Client: The target is a nucleotidyltransferase family protein from Paraglaciecola: MASSEEQRLIRLLKNDPQRIEILKAVATLSLHDCWVVAGFVRNLVWDHLHNKKTDLNDVDVIYYCQSDTQSQLADNATRQLQALLPKVNWQVKNQALMHKKRQHNQYLSSIDAMTFWPEQETAIAVHLDESGCFSIIAPFGLSSLFEQRITFNPKGNEQVFWQRIEQKLWLTTWPQLVVEKAISANKNIQA

The starting design is a 64-residue minibinder: MIVLVETVVLTLEEAEELRRRRRPDFVLHRFDENGDLFQLDYYFEDDDNVLRIIRILLRRERRR

Co-folded model of the target and the binder:
Amino acid sequence: MASSEEQRLIRLLKNDPQRIEILKAVATLSLHDCWVVAGFVRNLVWDHLHNKKTDLNDVDVIYYCQSDTQSQLADNATRQLQALLPKVNWQVKNQALMHKKRQHNQYLSSIDAMTFWPEQETAIAVHLDESGCFSIIAPFGLSSLFEQRITFNPKGNEQVFWQRIEQKLWLTTWPQLVVEKAISANKNIQA
Amino acid sequence: MIVLVETVVLTLEEAEELRRRRRPDFVLHRFDENGDLFQLDYYFEDDDNVLRIIRILLRRERRR
Repeated sequence: MASSEEQRLIRLLKNDPQRIEILKAVATLSLHDCWVVAGFVRNLVWDHLHNKKTDLNDVDVIYYCQSDTQSQLADNATRQLQALLPKVNWQVKNQALMHKKRQHNQYLSSIDAMTFWPEQETAIAVHLDESGCFSIIAPFGLSSLFEQRITFNPKGNEQVFWQRIEQKLWLTTWPQLVVEKAISANKNIQA
Repeated sequence: MIVLVETVVLTLEEAEELRRRRRPDFVLHRFDENGDLFQLDYYFEDDDNVLRIIRILLRRERRR
């Protein structure tokens, strides 16, 4: 069942002309399993809950292509996006390549890769297609995001979790956020 | 890598029952231009080289 939080997110996105322009630009790419992720959604919701507007400096775009071992598609996509929206700092990354340093099994998709990110509220992906349809995937749900939490992902690195919170100044920017290591979101999963 | 997609038409209630039984690894929700949910994709990563997707197109509940 689609949650009311996903519909809230869609309304927030539709009321943000800059984010819609970004989603439309990404829709012009011919990349497999391609999503706008991370701070794009997370910061929008935290801004809304704090009645503020922070700058959208970086835009994270992920895709999955096992054969693109040198990330040539990322370079090509970045040039295309820069031609469309030159003021956006595009960060395009092939998720098929992200685990090789640690000798873990290769990810099976962009979304699989997201499930290893250090905080759950960053692992949210959005796509807007040319028909005006939104696709949303949030492996950990959206409840903790709308409840103003920064939740540790046990599949991720705990030291990176704390370092990111400190270095990115999230608690200064959004003072109502609460850091949490316990996962409470599964109370909505009933047999 | 092999990606296998099976498409079915279910009511939301039937899709929720399928979710409980099959326990997908991920769920994608897709919304039309009016913000109405019309598609669910259930992702299954049951081996290292195969991604299985059950794509569910939602239909309205029957009144009978």

Consultant: All structures and outcomes here are computed predictions, not experimental measurements.

Client: With F26R+H29N+E33Q, is the predicted binder stronger or weaker?

Consultant: Much weaker, with no reliable pose. In the starting binder's second strand, F26 lies against target I111, D112 and T115, while H29 hydrogen-bonds to target E6 and pairs backbones with I136. Binder loop residue E33 makes a backbone hydrogen bond to target K14. Losing aromatic packing may hurt, but the three mutations cannot be separated.

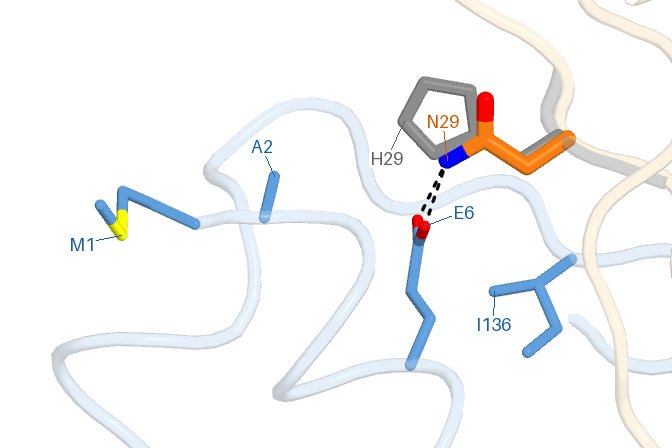
H29N near target E6 and I136, with the old side chain gray, the new one orange and target residues blue. These views use one predicted model apiece and draw its polar contacts as dashes; the discussion ignores those that don't recur across predictions.

Client: How is E45F expected to change binding?

Consultant: It erodes predicted binding. E45, in the binder's third strand, touches target L108 and D112, bringing two negative charges together. Phenylalanine removes that repulsion and touches L108 and S109, but leaves D112, and binder M1 loses target Y64. Apparently removing the acid is not enough.

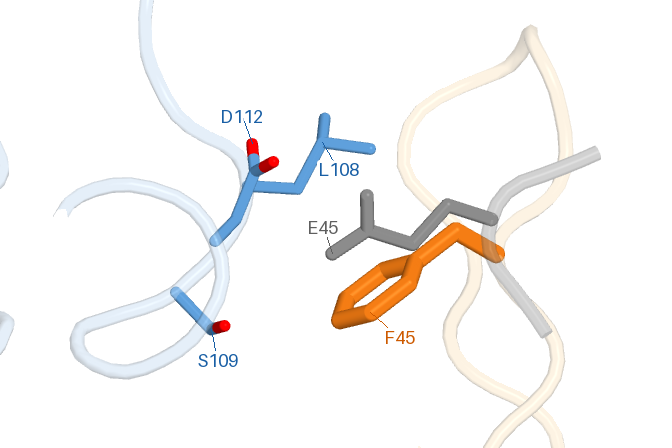
E45F beside target L108, S109 and D112.

Client: Is M1V+L28R+E33L predicted to enhance affinity, reduce it or be neutral?

Consultant: To reduce it sharply, leaving no dependable pose. Beforehand, the binder's terminal M1 rests on target Y64 and L108, strand residue L28 on target W35, and E33 bonds to target K14. Those contacts don't reveal which mutation is responsible.

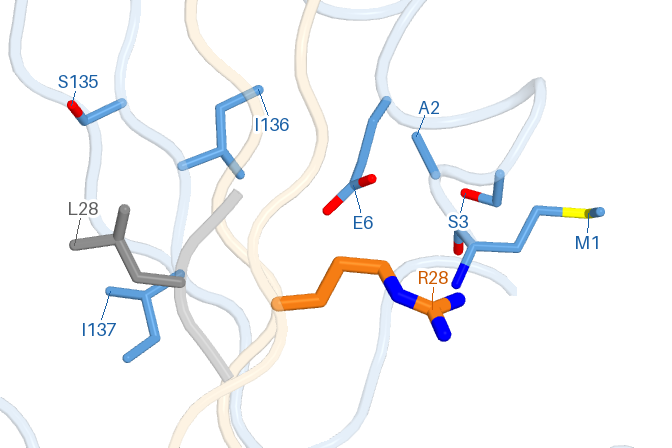
L28R, laid onto the earlier design's pose, near target S135, I136 and I137.

Client: Consider E45K. Does it raise, lower or preserve predicted binding?

Consultant: It raises it, giving the best design so far. Lysine keeps the packing on target L108 and D112 and turns repulsion into a salt bridge with D112. That probably outweighs the nearby positive charge of target K155 and binder F26's lost contact with target T115.

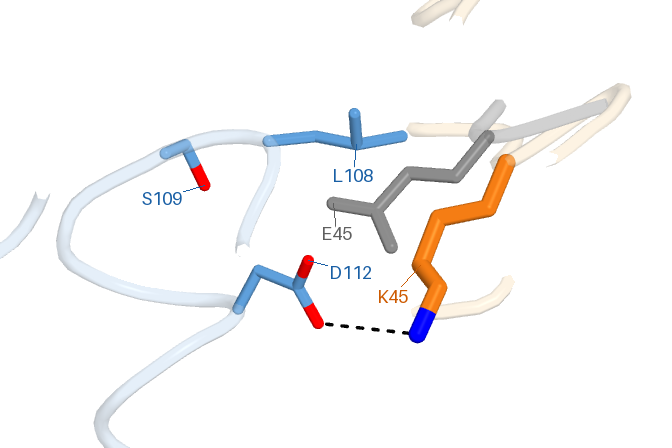
E45K beside target L108, S109 and D112.

Client: Can H29N+Y42L be regarded as beneficial?

Consultant: No, it is predicted to be detrimental. Asparagine keeps the bonds to target E6 and I136 but loses histidine's packing on target M1 and A2. Binder position 42, in the third strand, has no lasting target contact either way. Lost packing or altered support within the binder could be responsible.

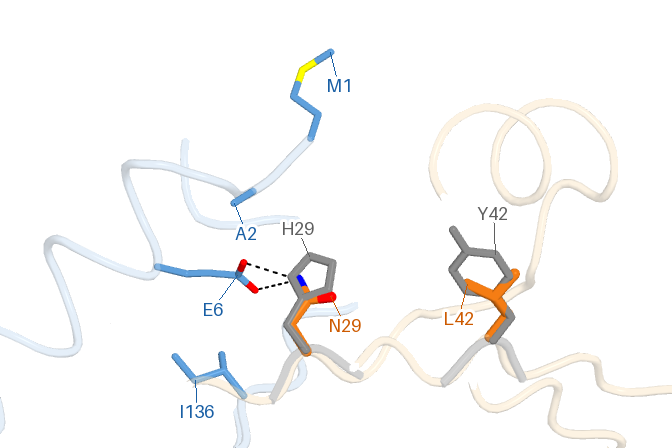
H29N+Y42L, with target M1, A2, E6 and I136.

Client: E16D+K45Q: keep or toss?

Consultant: Toss; predicted binding worsens. In the binder's first helix, D16 retains contact with target M1 and adds a hydrogen bond to its backbone. Neutral Q45, however, only grazes target D112. The missing salt bridge is a plausible cause, though binder H29 also loses its hydrogen bond to target E6.

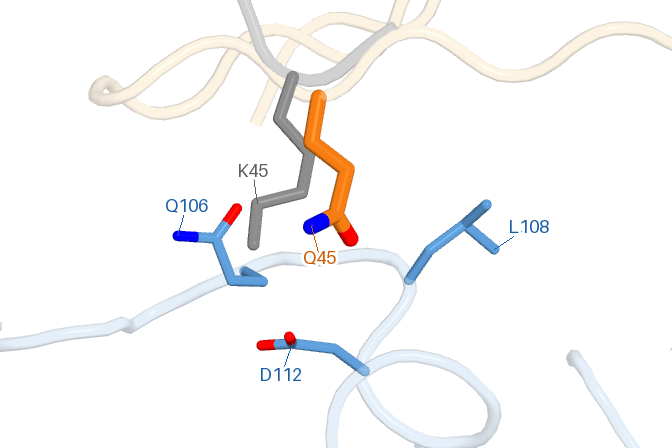
K45Q near target Q106, L108 and D112.

Client: Would M1V+L28E make a stronger or weaker binder?

Consultant: Stronger, by prediction, so this becomes the best design so far. V1 keeps target Y64 and L108, adds Q66 and Q106, and makes a backbone hydrogen bond to Q66. E28 preserves leucine's packing on target W35, S135 and I137 while hydrogen-bonding to S135. Binder D48 and N49 also bond to target Q106. Either mutation could drive the gain.

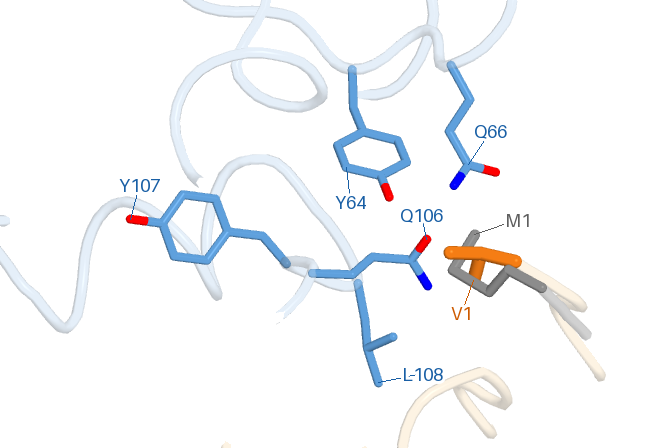
M1V among target Y64, Q66, Q106, Y107 and L108.

Client: Briefly, what does A15V+H29Y+F38W do?

Consultant: It weakens modelled binding. Binder helix position 15 loses its faint touch on target M1. Y29 keeps backbone pairing with target I136 but loses M1 and the hydrogen bond to E6. W38, in the third strand, simply retains target C133, while binder F31 loses target I136. The larger side chains may fit less well, but none is individually implicated.

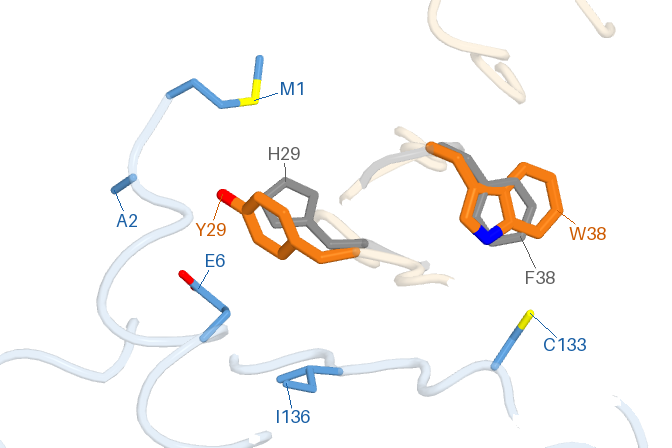
H29Y+F38W, with target E6, C133 and I136.

Client: How would you categorise V1E+F26H+E28W?

Consultant: Strongly affinity-reducing in the prediction. E1 only brushes target Q66 and L108, H26 keeps target I111 but loses D112, and W28 reproduces glutamate's contacts. Binder K45 also stops packing on D112. The losses suggest that positions 1 and 26 prefer less polar residues, though neither is isolated.

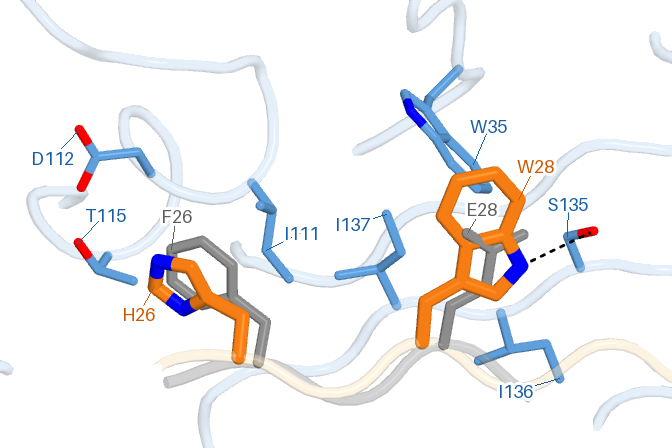
E28W+F26H, with target W35, I111, D112, S135 and I137.

Client: Does E16M raise, lower or preserve binding?

Consultant: It preserves predicted binding, and the best design so far stands. Methionine gives up glutamate's hydrogen bond to target M1, and binder R19, H29 and L40 also lose that residue. Contacts with the target's very first residue therefore seem dispensable.

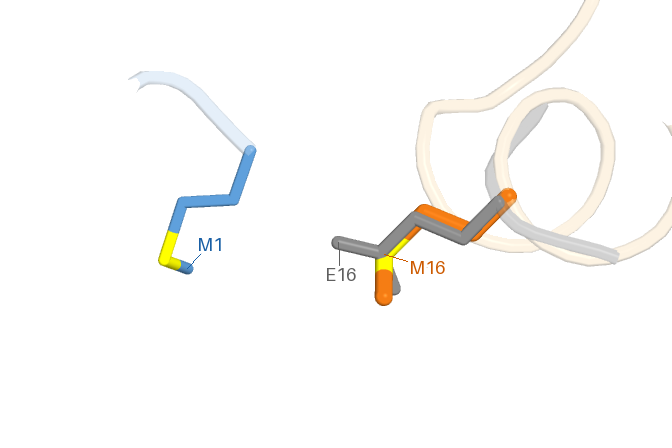
E16M beside target M1.

Client: Is V50T beneficial for engaging the target?

Consultant: No, it is predicted to be inconsequential and is not adopted here. This position in the binder's fourth strand only skims target L108 with either of these similarly shaped residues.

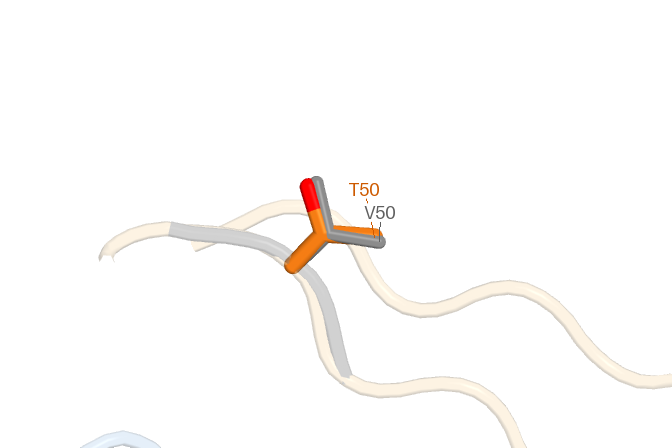
V50T, with no target residue close enough to be drawn.

Client: Should F31M+D48G be kept or tossed?

Consultant: Tossed; predicted binding falls steeply and no convincing pose emerges. F31, in the binder's second strand, packs against target A2, E6, I10 and I136 and pairs backbones with F134. Loop residue D48 has a backbone hydrogen bond to target Q106. Methionine may replace the ring poorly, or glycine may loosen the loop.

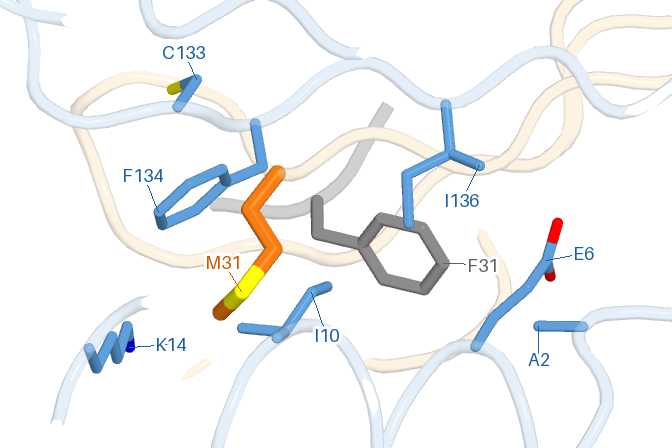
F31M, laid onto the earlier design's pose, near target E6, I10, F134 and I136.

Client: Is the binder stronger or weaker with F26W+H29F+V50T?

Consultant: Predicted to be stronger, and all three carry forward in the best design so far. W26 keeps target I111 and D112 and extends to T115, I137 and P139. F29 loses target M1 and the hydrogen bond to E6, but packs on S3 and E6 and still pairs with I136. Since V50T alone is neutral, broader aromatic packing is the likely explanation, with the share of each ring unknown.

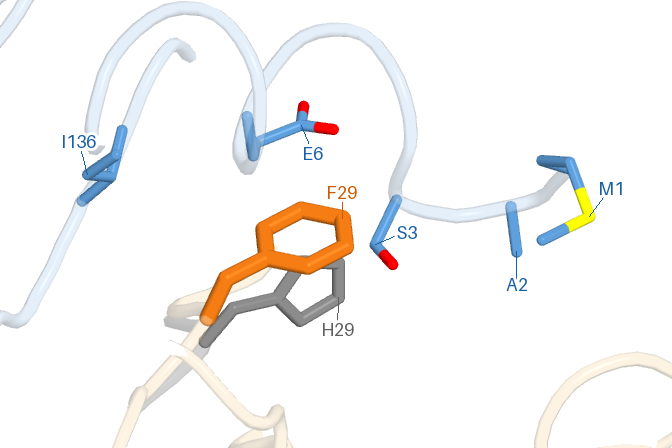
H29F near target S3, E6 and I136.

Client: How does F31Y+E33S affect binding?

Consultant: It leaves predicted binding about as is, so neither is adopted. Tyrosine retains the ring's packing on target E6, Q7 and I10 and the pairing with F134. Serine keeps the backbone hydrogen bond to target K14, which evidently doesn't require glutamate.

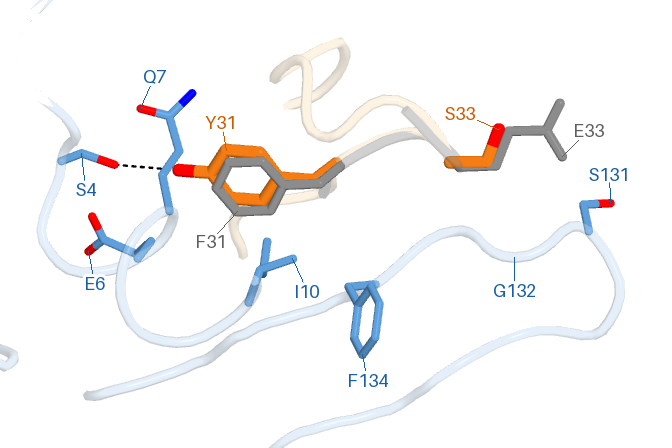
F31Y+E33S, with target E6, Q7, I10 and F134.

Client: Which category fits F29L+R30K+F38Y?

Consultant: Affinity-neutral, as modelled, so the best design so far is unchanged. L29 keeps target E6 and I136 but loses S3, and Y38 retains target C133. Strand residue K30 loses arginine's salt bridge to target D129, only grazing F134 and S135. That bridge seems nonessential, although binder F31 regaining target I136 may compensate.

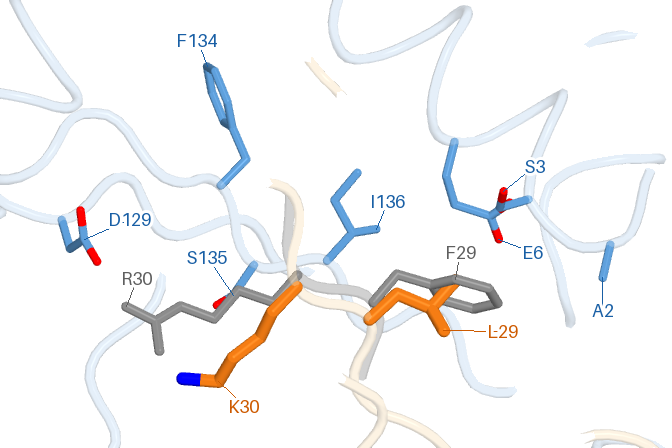
F29L+R30K, with target S3, E6, D129 and I136.

Client: Consider E28R. Does binding rise, fall or hold?

Consultant: It is predicted to hold, and E28 stays. Arginine likewise packs on target W35, S135 and I137 and hydrogen-bonds to S135. Charge appears to matter little here, so arginine alone is unlikely to explain the M1V+L28R+E33L result.

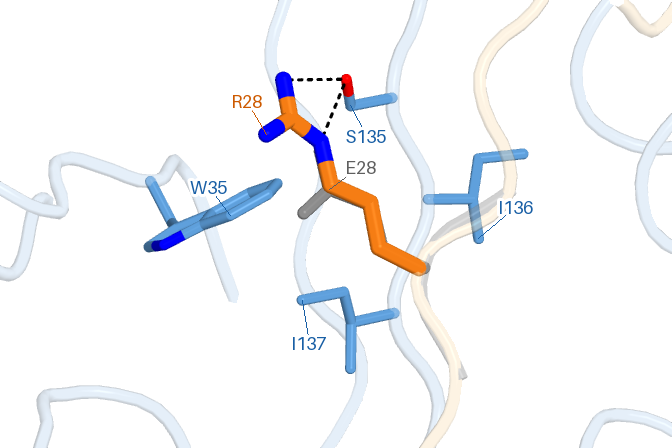
E28R beside target W35, S135, I136 and I137.

Client: Can V1W+K45H be considered beneficial?

Consultant: No, the prediction is detrimental. Both new residues touch only target L108: W1 loses Y64 and the bond to Q66, and H45 loses the salt bridge to D112. Tryptophan may be too bulky, and mostly uncharged histidine is probably a poor substitute for lysine.

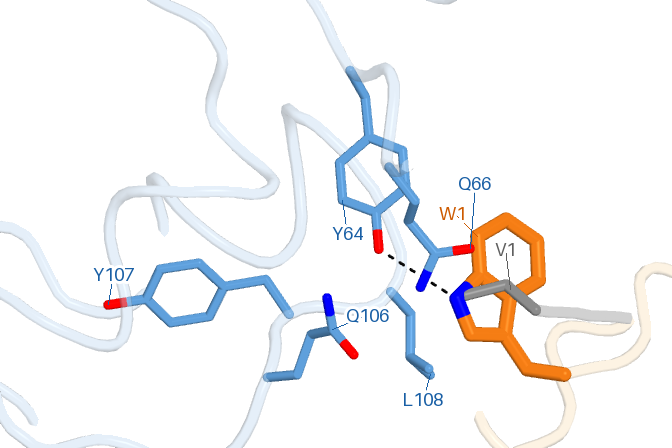
V1W near target Y64, Q66 and L108.

Client: Which design is best overall?

Consultant: The one carrying M1V+F26W+L28E+H29F+E45K+V50T, predicted to bind far better than the start, with a confidently modelled interface: VIVLVETVVLTLEEAEELRRRRRPDWVEFRFDENGDLFQLDYYFKDDDNTLRIIRILLRRERRR

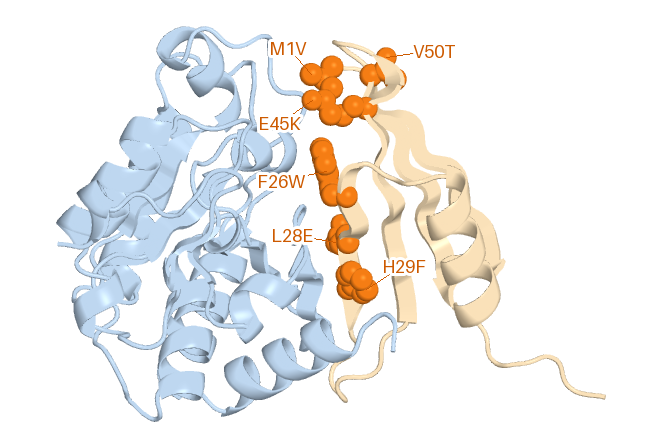
The final complex, with the target pale blue, the binder pale orange and side chains that differ from the start as orange spheres.

Client: What does this target want from a binder?

Consultant: The predictions favor a strand whose backbone pairs with target I136 and F134 through binder positions 29 and 31. Around it, they favor tryptophan at 26 across target I111, T115, I137 and P139, phenylalanine or leucine at 29 against target E6, and phenylalanine or tyrosine at 31 against target I10. Position 28 accepts either charge in a side chain that packs on target W35 and bonds to S135. Compact valine at 1 suits target Y64 and L108, and the clearest single preference is lysine at 45, facing target D112.

They disfavor acidic or uncharged residues at 45. More tentatively, since these appear only in combinations, they disfavor glutamate or tryptophan at 1, arginine or histidine at 26, asparagine or tyrosine at 29, and methionine at 31. Contacts with target M1 appear to offer little.